Scientist: What surface does this nanobody cover?

Colleague: A mostly helical face of an alphaproteobacterial protein containing a T6SS transcription factor RovC-like DNA binding domain. Methionines, leucines and a tyrosine lie there among charged side chains. All structures and effects here are a model's predictions, and real binding may differ.

Scientist: The target sequence is: MGQAIQAFLDKPPPGDTLTSYDREHMKLYMRLLDAERDGADWREAVRVLFGLDPDRDPVQCRSIHDAHLARAHWMTEQGYRDLVRESQRKG

The starting binder is: EVQLVESGGGTVQPGGSLRLSCEVSGTDVTSFIVGWDRQAPGKQRELVATITFGGRTAYADSVKGRFAISRDKDKNTVYLEMNNLKPEDTAVYYCDVVYTYDDSNDIRVSWGQGTQVTVSS

Co-folded model of the target and the binder:
Amino acid sequence: MGQAIQAFLDKPPPGDTLTSYDREHMKLYMRLLDAERDGADWREAVRVLFGLDPDRDPVQCRSIHDAHLARAHWMTEQGYRDLVRESQRKG
Amino acid sequence: EVQLVESGGGTVQPGGSLRLSCEVSGTDVTSFIVGWDRQAPGKQRELVATITFGGRTAYADSVKGRFAISRDKDKNTVYLEMNNLKPEDTAVYYCDVVYTYDDSNDIRVSWGQGTQVTVSS
């Protein structure tokens, strides 16, 4: 597991609104998108970004990777709106 | 701290074009997503376009094919090219950035004061 303050779940909580889990894992989501853009293999991404060993349990590792990547895509397409709306009140 | 300066708004005829600019300044930050939102009088603020640091873009259905968001990494500037403008595009356009400081997981959002776009015959 990583050394972050918050551990990760097998998959982000689902839904059509931004969750606290999403806010806490924004860096992870963006790094997954960068890895995809750069053509990185999912095994390398899961090893580097989640600290998991894809050789030990490849099915679970792939599932964790794919679920978070899908949520990351949702974030850039829809979830961004919730972040902006929440922040538009300066006081 | 992060500051955003929008520019490029103005008044154009229907079918015209404008290019909005958003200059993002700040040190020791990682920006994740930069976006443009708009708000017309009496309407809810709506997302127009986003671009990630890695270059992925997304658009609202109402502007697909007419608007293009891009980033100039050398100038820390994000652009919104707006073509074939319609009266429905009239709004104040805001640039927003979702970011964190390099050694934090604390997500922050900043935005500018907005730039007016008016499309009228």
């Amino acid at each position: 597991m990583g050394q972050a303050i918050q551990a990760f779940l097998d998959k982000p909580p689902p839904g059509d609104t931004l969750t606290s889990y999403d806010r806490e894992h924004m860096k992870l989501y963006m790094r997954l998108l960068d890895a995809e853009r750069d053509g990185a293999d999912w095994r390398e991404a899961v090893r580097v970004l989640f600290g998991l060993d894809p050789d030990r349990d490849p099915v679970q590792c792939r599932s964790i990777h794919d679920a978070h990547l899908a949520r990351a895509h949702w974030m850039t397409e829809q979830g961004y709106r919730d972040l902006v709306r929440e922040s538009q009140r300066k006081g | 701290e992060v500051q955003l300066v929008e520019s490029g708004g103005g008044t154009v005829q229907p079918g015209g074009s404008l290019r909005l600019s958003c200059e993002v300044s700040g040190t020791d930050v990682t920006s994740f997503i930069v976006g443009w939102d708009r708000q017309a009088p009496g309407k809810q603020r709506e997302l127009v376009a986003t671009i990630t640091f890695g270059g992925r873009t997304a658009y609202a259905d109402s502007v697909k094919g007419r608007f293009a968001i891009s980033r100039d990494k050398d100038k820390n500037t994000v652009y919104l090219e707006m073509n074939n403008l319609k009266p429905e595009d009239t709004a104040v356009y805001y640039c927003d950035v979702v970011y964190t400081y390099d050694d934090s997981n604390d997500i922050r959002v900043s935005w500018g004061q907005g730039t007016q776009v008016t499309v009228s015959s």

Numbering runs sequentially along each chain, without an antibody scheme. What do binder mutations F53L and A58P do in CDR2?

Colleague: F53 grazes target R37, and A58 grazes target T76 and E77. The variant ranks about level with the start, which remains the working design. L53 meets target D34 and its backbone hydrogen-bonds to R37, while P58 rests on E77. Losing F32's contact with target M26 may offset this.

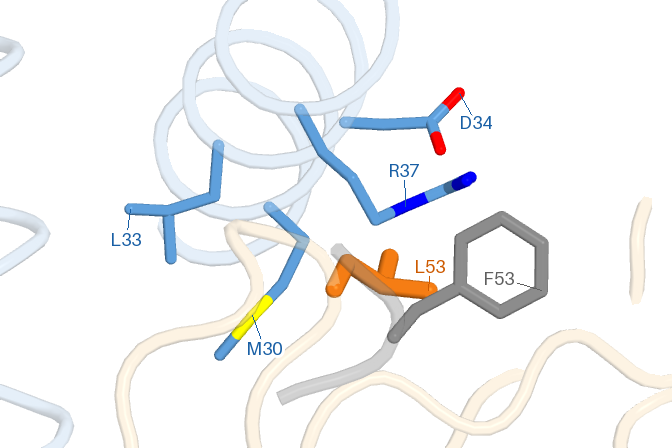
F53L near target D34 and R37, with the old side chain overlaid in gray, the new in orange and target residues in blue. Dashes in these pictures mark polar contacts in a single prediction; the text counts only contacts that most of the models share.

Scientist: What about F32Y, V34T, Y101F and D102L?

Colleague: In CDR1, F32 covers target M26 and M30, and V34 skims Y80. In CDR3, Y101 brushes target K27, which D102's backbone hydrogen-bonds. The ranking hardly moves, so none is kept. Y32 adds contact with K27, but binder positions 100 to 102 release it, perhaps an even trade.

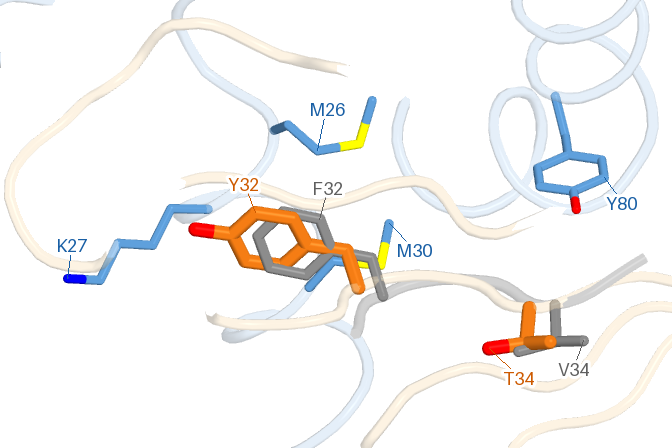
F32Y and V34T with target M26, K27, M30 and Y80.

Scientist: And F32G, T50W, G54R and D96I?

Colleague: Besides F32's methionine contacts, T50 lies against target Y80, and the backbones of G54 and D96 bond to target R37 and Y80, respectively. This variant scores below the start. The model cannot place it reliably, and no single mutation can be blamed.

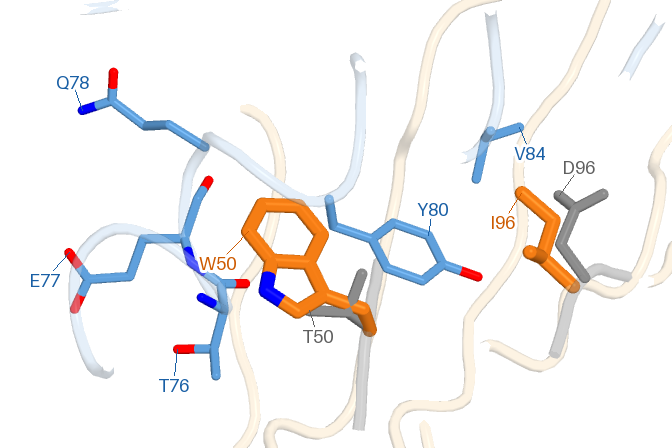
T50W and D96I overlaid on the earlier pose, near target Y80 and V84.

Scientist: How about F32H, G54D, S104R and V109F?

Colleague: Beyond the F32 and G54 contacts, S104's backbone bonds to target K27, and V109 sits against target L83 and S87. This is a poorer predicted binder. Its placement is uncertain, so contacts offer no explanation.

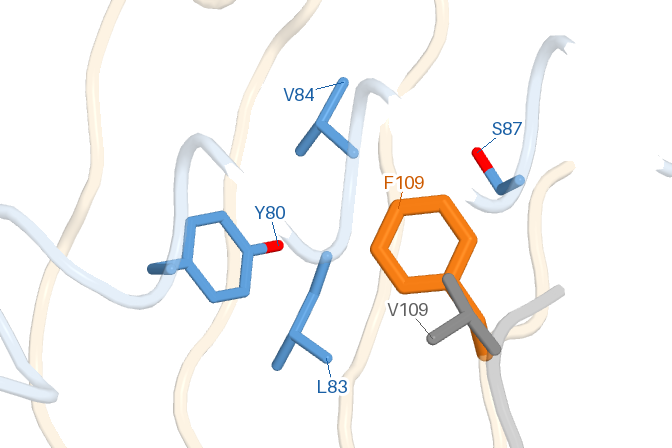
V109F with target L83, V84 and S87.

Scientist: What happens with A58N and V97T?

Colleague: A58 lightly touches target T76 and E77, as CDR3's V97 does Y80. The pair ranks higher and enters the working design. Both contacts stay light, but D96 gains a hydrogen bond to target Y80, and I107 reaches target R23. The benefit may be indirect.

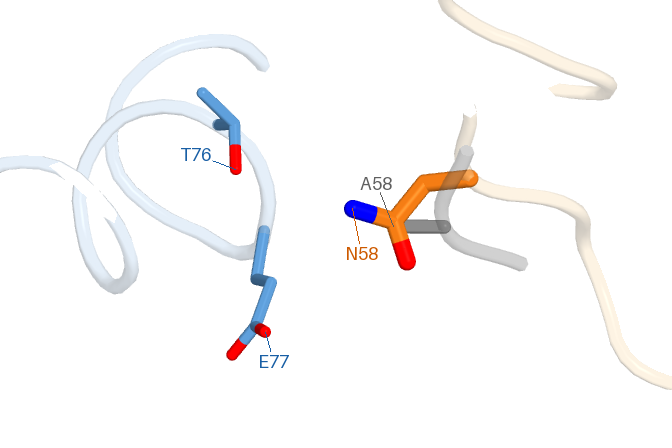
A58N beside target T76 and E77.

Scientist: Then T52N with V109M?

Colleague: CDR2's T52 leans on target T76, and CDR3's V109 on L83, V84 and S87. The pair is computed to be unfavorable. No dependable pose emerges, and either mutation could be responsible.

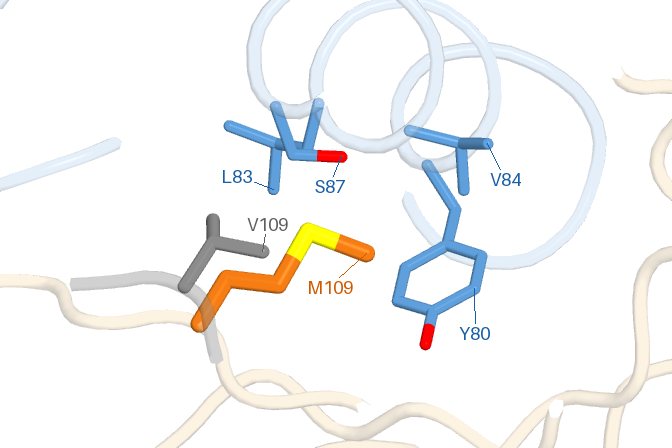
V109M near target L83, V84 and S87.

Scientist: And V109N alone?

Colleague: It replaces the valine touching those same three residues, and ranks lower. Asparagine keeps only target S87, probably because its polar amide suits the hydrophobic L83 and V84 poorly.

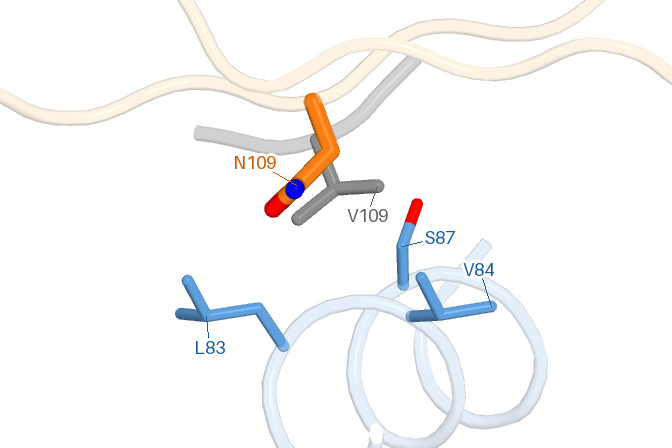
V109N with target L83, V84 and S87.

Scientist: What does G54L do?

Colleague: This CDR2 glycine hydrogen-bonds through its backbone to target D34 and R37. By the model, the variant is less likely to bind. Leucine touches target L33, D34 and R37 but loses both bonds, suggesting that a side chain hinders the backbone's close approach.

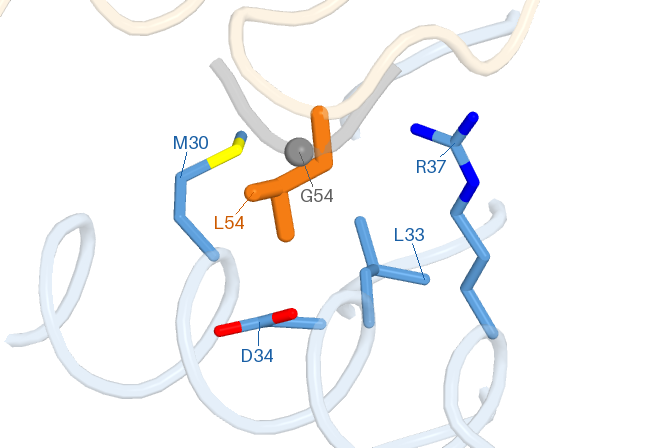
G54L beside target L33, D34 and R37.

Scientist: And D96E, in CDR3?

Colleague: D96 bonds to target Y80 through both backbone and side chain, and touches V84. The variant scores below the working design. Glutamate keeps V84 and bonds to target Q88, but gives up Y80. With charge unchanged, the extra length is the likely problem.

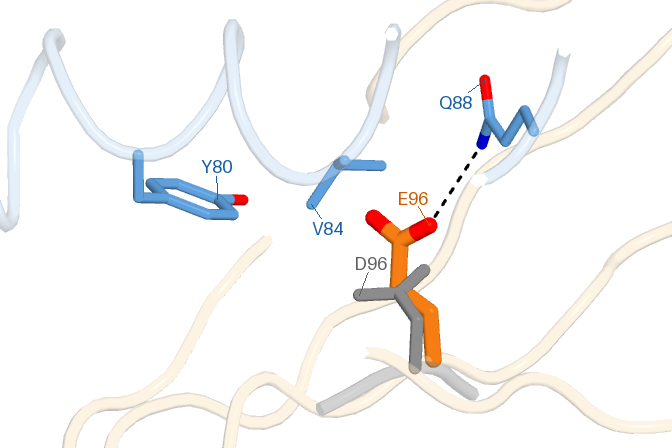
D96E with target Y80, V84 and Q88.

Scientist: What about I107L?

Colleague: I107, in CDR3, rests on target R23, M26 and L83. Leucine gives a better predicted binder and is carried forward. It touches the same residues, so its shape may fit better. Elsewhere, N58 gains a bond to target T76 while G35, T52 and D102 lose contacts, leaving the cause uncertain.

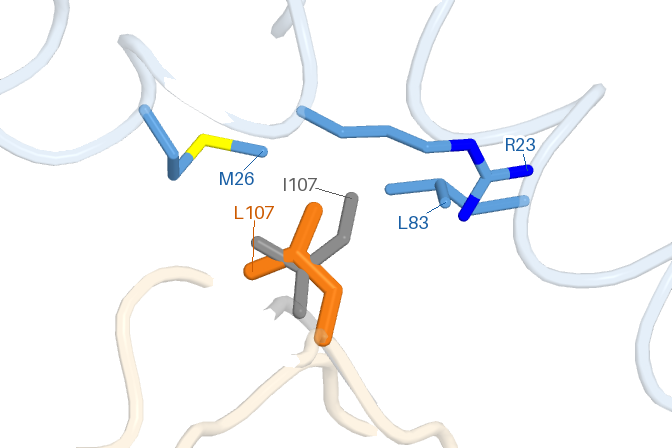
I107L among target R23, M26 and L83.

Scientist: How do T52N and G55Q fare?

Colleague: T52 now lies against target M30, and G55 grazes R37. The variant ranks far lower. N52 only skims target M30 and L33, Q55 adds little, and T97 loses a backbone bond to target Y80. Both variants containing T52N lose ground, though neither isolates it.

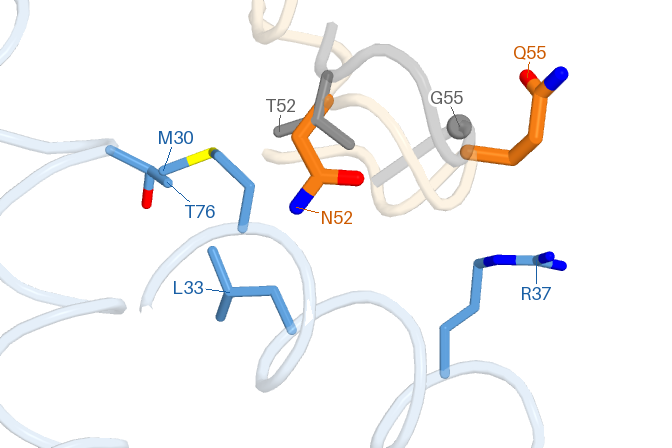
T52N and G55Q near target M30, L33 and R37.

Scientist: And F32L?

Colleague: F32 spans target M26, K27 and M30. The mutation is computed to be strongly unfavorable. With no reliable pose, I can only infer that the broad ring helps seat this version of CDR1.

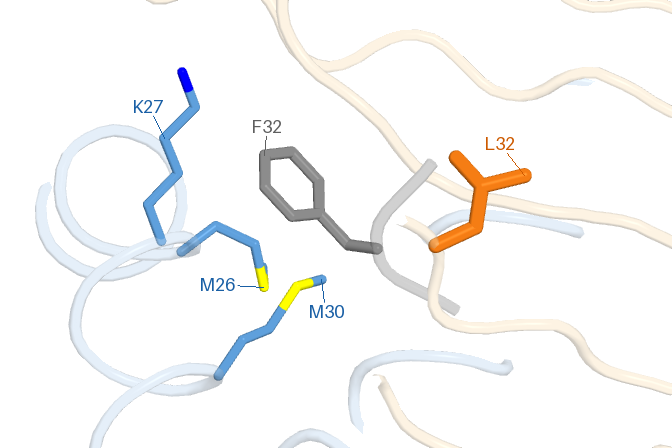
F32L with target M26, K27 and M30.

Scientist: What if R56A accompanies F32L?

Colleague: CDR2's R56 touches target L33 and H73 and forms a salt bridge with E36. The pair scores below the working design. A56 settles against target L33 and R37, but L32 finds no stable contact. Losing the ring's packing or the salt bridge could explain it.

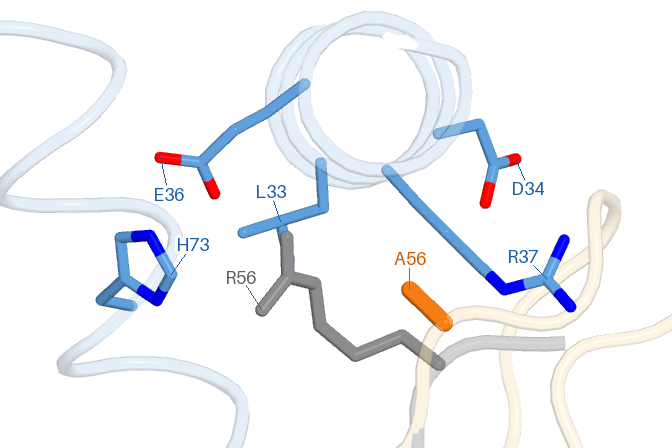
R56A near target L33, E36, R37 and H73.

Scientist: And F32L with R56S, N58D and S104H?

Colleague: Alongside those F32 and R56 contacts, N58 bonds to target T76 and S104 brushes K27. The model finds this variant far less likely to bind. It has no trustworthy placement, so the cause stays unresolved.

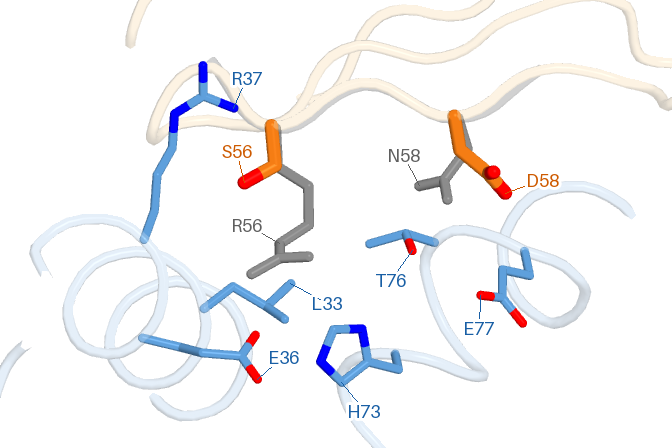
R56S and N58D overlaid on the earlier pose, near target E36, H73 and T76.

Scientist: What does G55E change?

Colleague: G55 only just reaches target R37. The variant scores about the same, and glycine stays. E55 bonds to R37 through its backbone, with no salt bridge, so the added charge seems to contribute little.

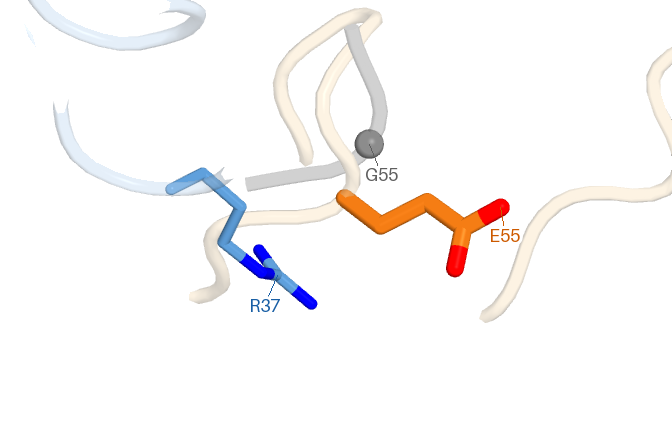
G55E beside target R37.

Scientist: And V98Q?

Colleague: V98, in CDR3, nestles against target Y80 and L83. Glutamine makes a much poorer predicted binder. The pose is uncertain, but a longer, polar side chain plausibly disrupts this hydrophobic patch.

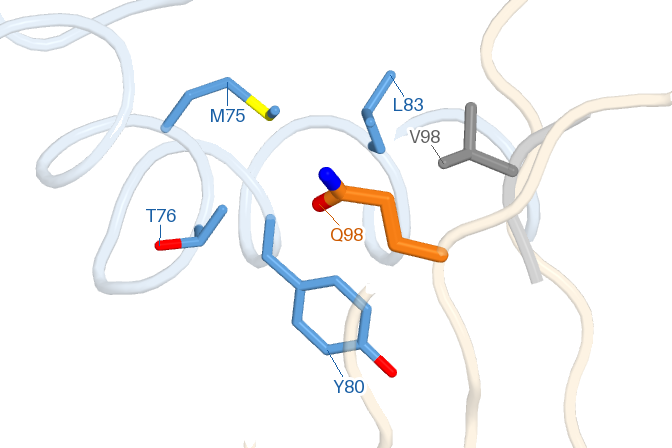
V98Q near target Y80 and L83.

Scientist: What about V29F, F32L, I33L and R56A?

Colleague: V29 has no stable target contact, I33 touches target M30, T76 and Y80, and F32 and R56 sit as before. This variant ranks far higher and becomes the working design.

L32 contacts target M26 and K27, binder L33 keeps the isoleucine's partners, and F29 still lacks a lasting contact. A56 meets target L33 and R37, while T52 and the G54 backbone gain bonds to target D34. Since F32L with R56A ranks lower, V29F, I33L or both make the difference here, perhaps by reshaping CDR1 so that L32 can reach the target.

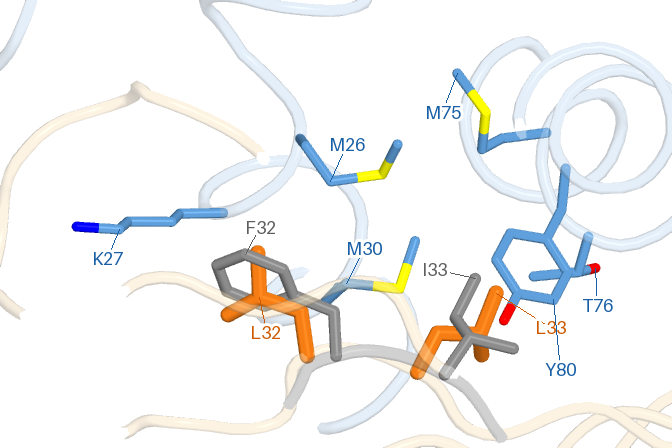
I33L and F32L with target M26, K27, M30, T76 and Y80.

Scientist: And F53M?

Colleague: F53 grazes target D34. The ranking is essentially unchanged, so phenylalanine stays. Methionine touches just as lightly, suggesting this side chain matters little.

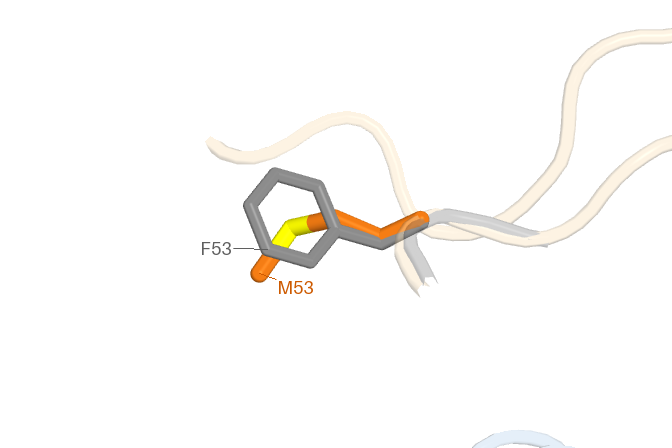
F53M, with no target residue close enough to draw.

Scientist: What about D96E with T97R?

Colleague: Both original residues hydrogen-bond to target Y80, and D96 also touches V84. The variant scores far below the working design. E96 retains only V84, and R97 has no stable partner. As with D96E alone, losing bonds to Y80 is the likely cost.

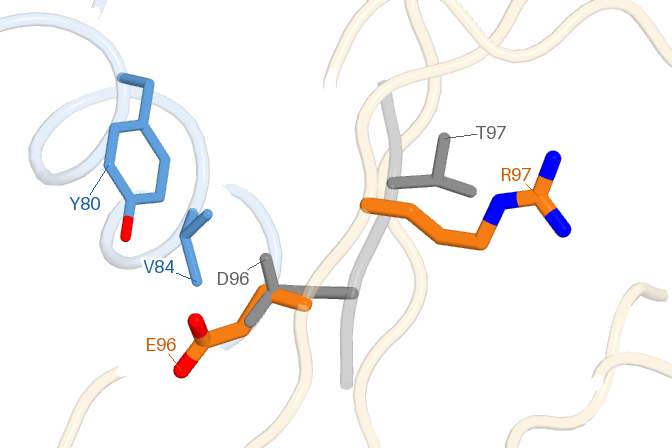
D96E and T97R near target Y80 and V84.

Scientist: Which design comes out best overall?

Colleague: The one carrying V29F, F32L, I33L, R56A, A58N, V97T and I107L. It ranks far above the start, with a confidently predicted interface.

Its sequence is: EVQLVESGGGTVQPGGSLRLSCEVSGTDFTSLLVGWDRQAPGKQRELVATITFGGATNYADSVKGRFAISRDKDKNTVYLEMNNLKPEDTAVYYCDTVYTYDDSNDLRVSWGQGTQVTVSS

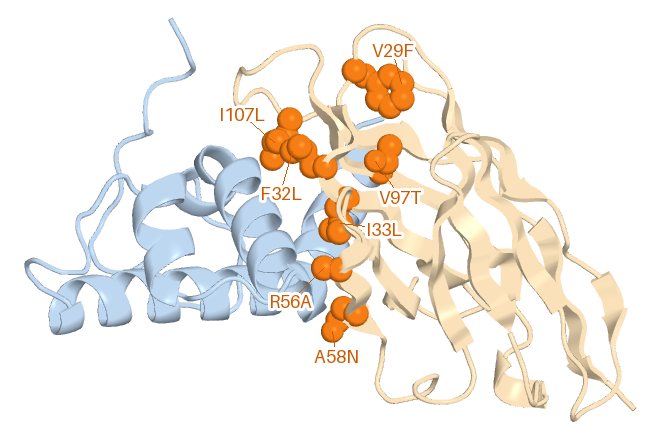
The final complex, with the target pale blue, the binder pale orange and mutated side chains as orange spheres.

Scientist: So what does this target want from a binder?

Colleague: The predictions favor surrounding target Y80, with packing from binder L33, L47, T50 and V98, and hydrogen bonds from a short aspartate at 96 and the backbone of 96 to 98. They favor compact hydrophobic side chains at 98 and 109 against target L83, and leucine at 107 against target R23 and M26. In CDR2, small residues at 52, 54 and 56 suit target L33, D34 and R37 in the final design.

Binder position 32 takes an aromatic ring over target M26, with leucine favored only alongside the other CDR1 mutations and R56A. The predictions argue against polar amides at 98 or 109, glutamate at 96 and bulk at 54, and show that a mutation unfavorable alone can belong to a favorable combination.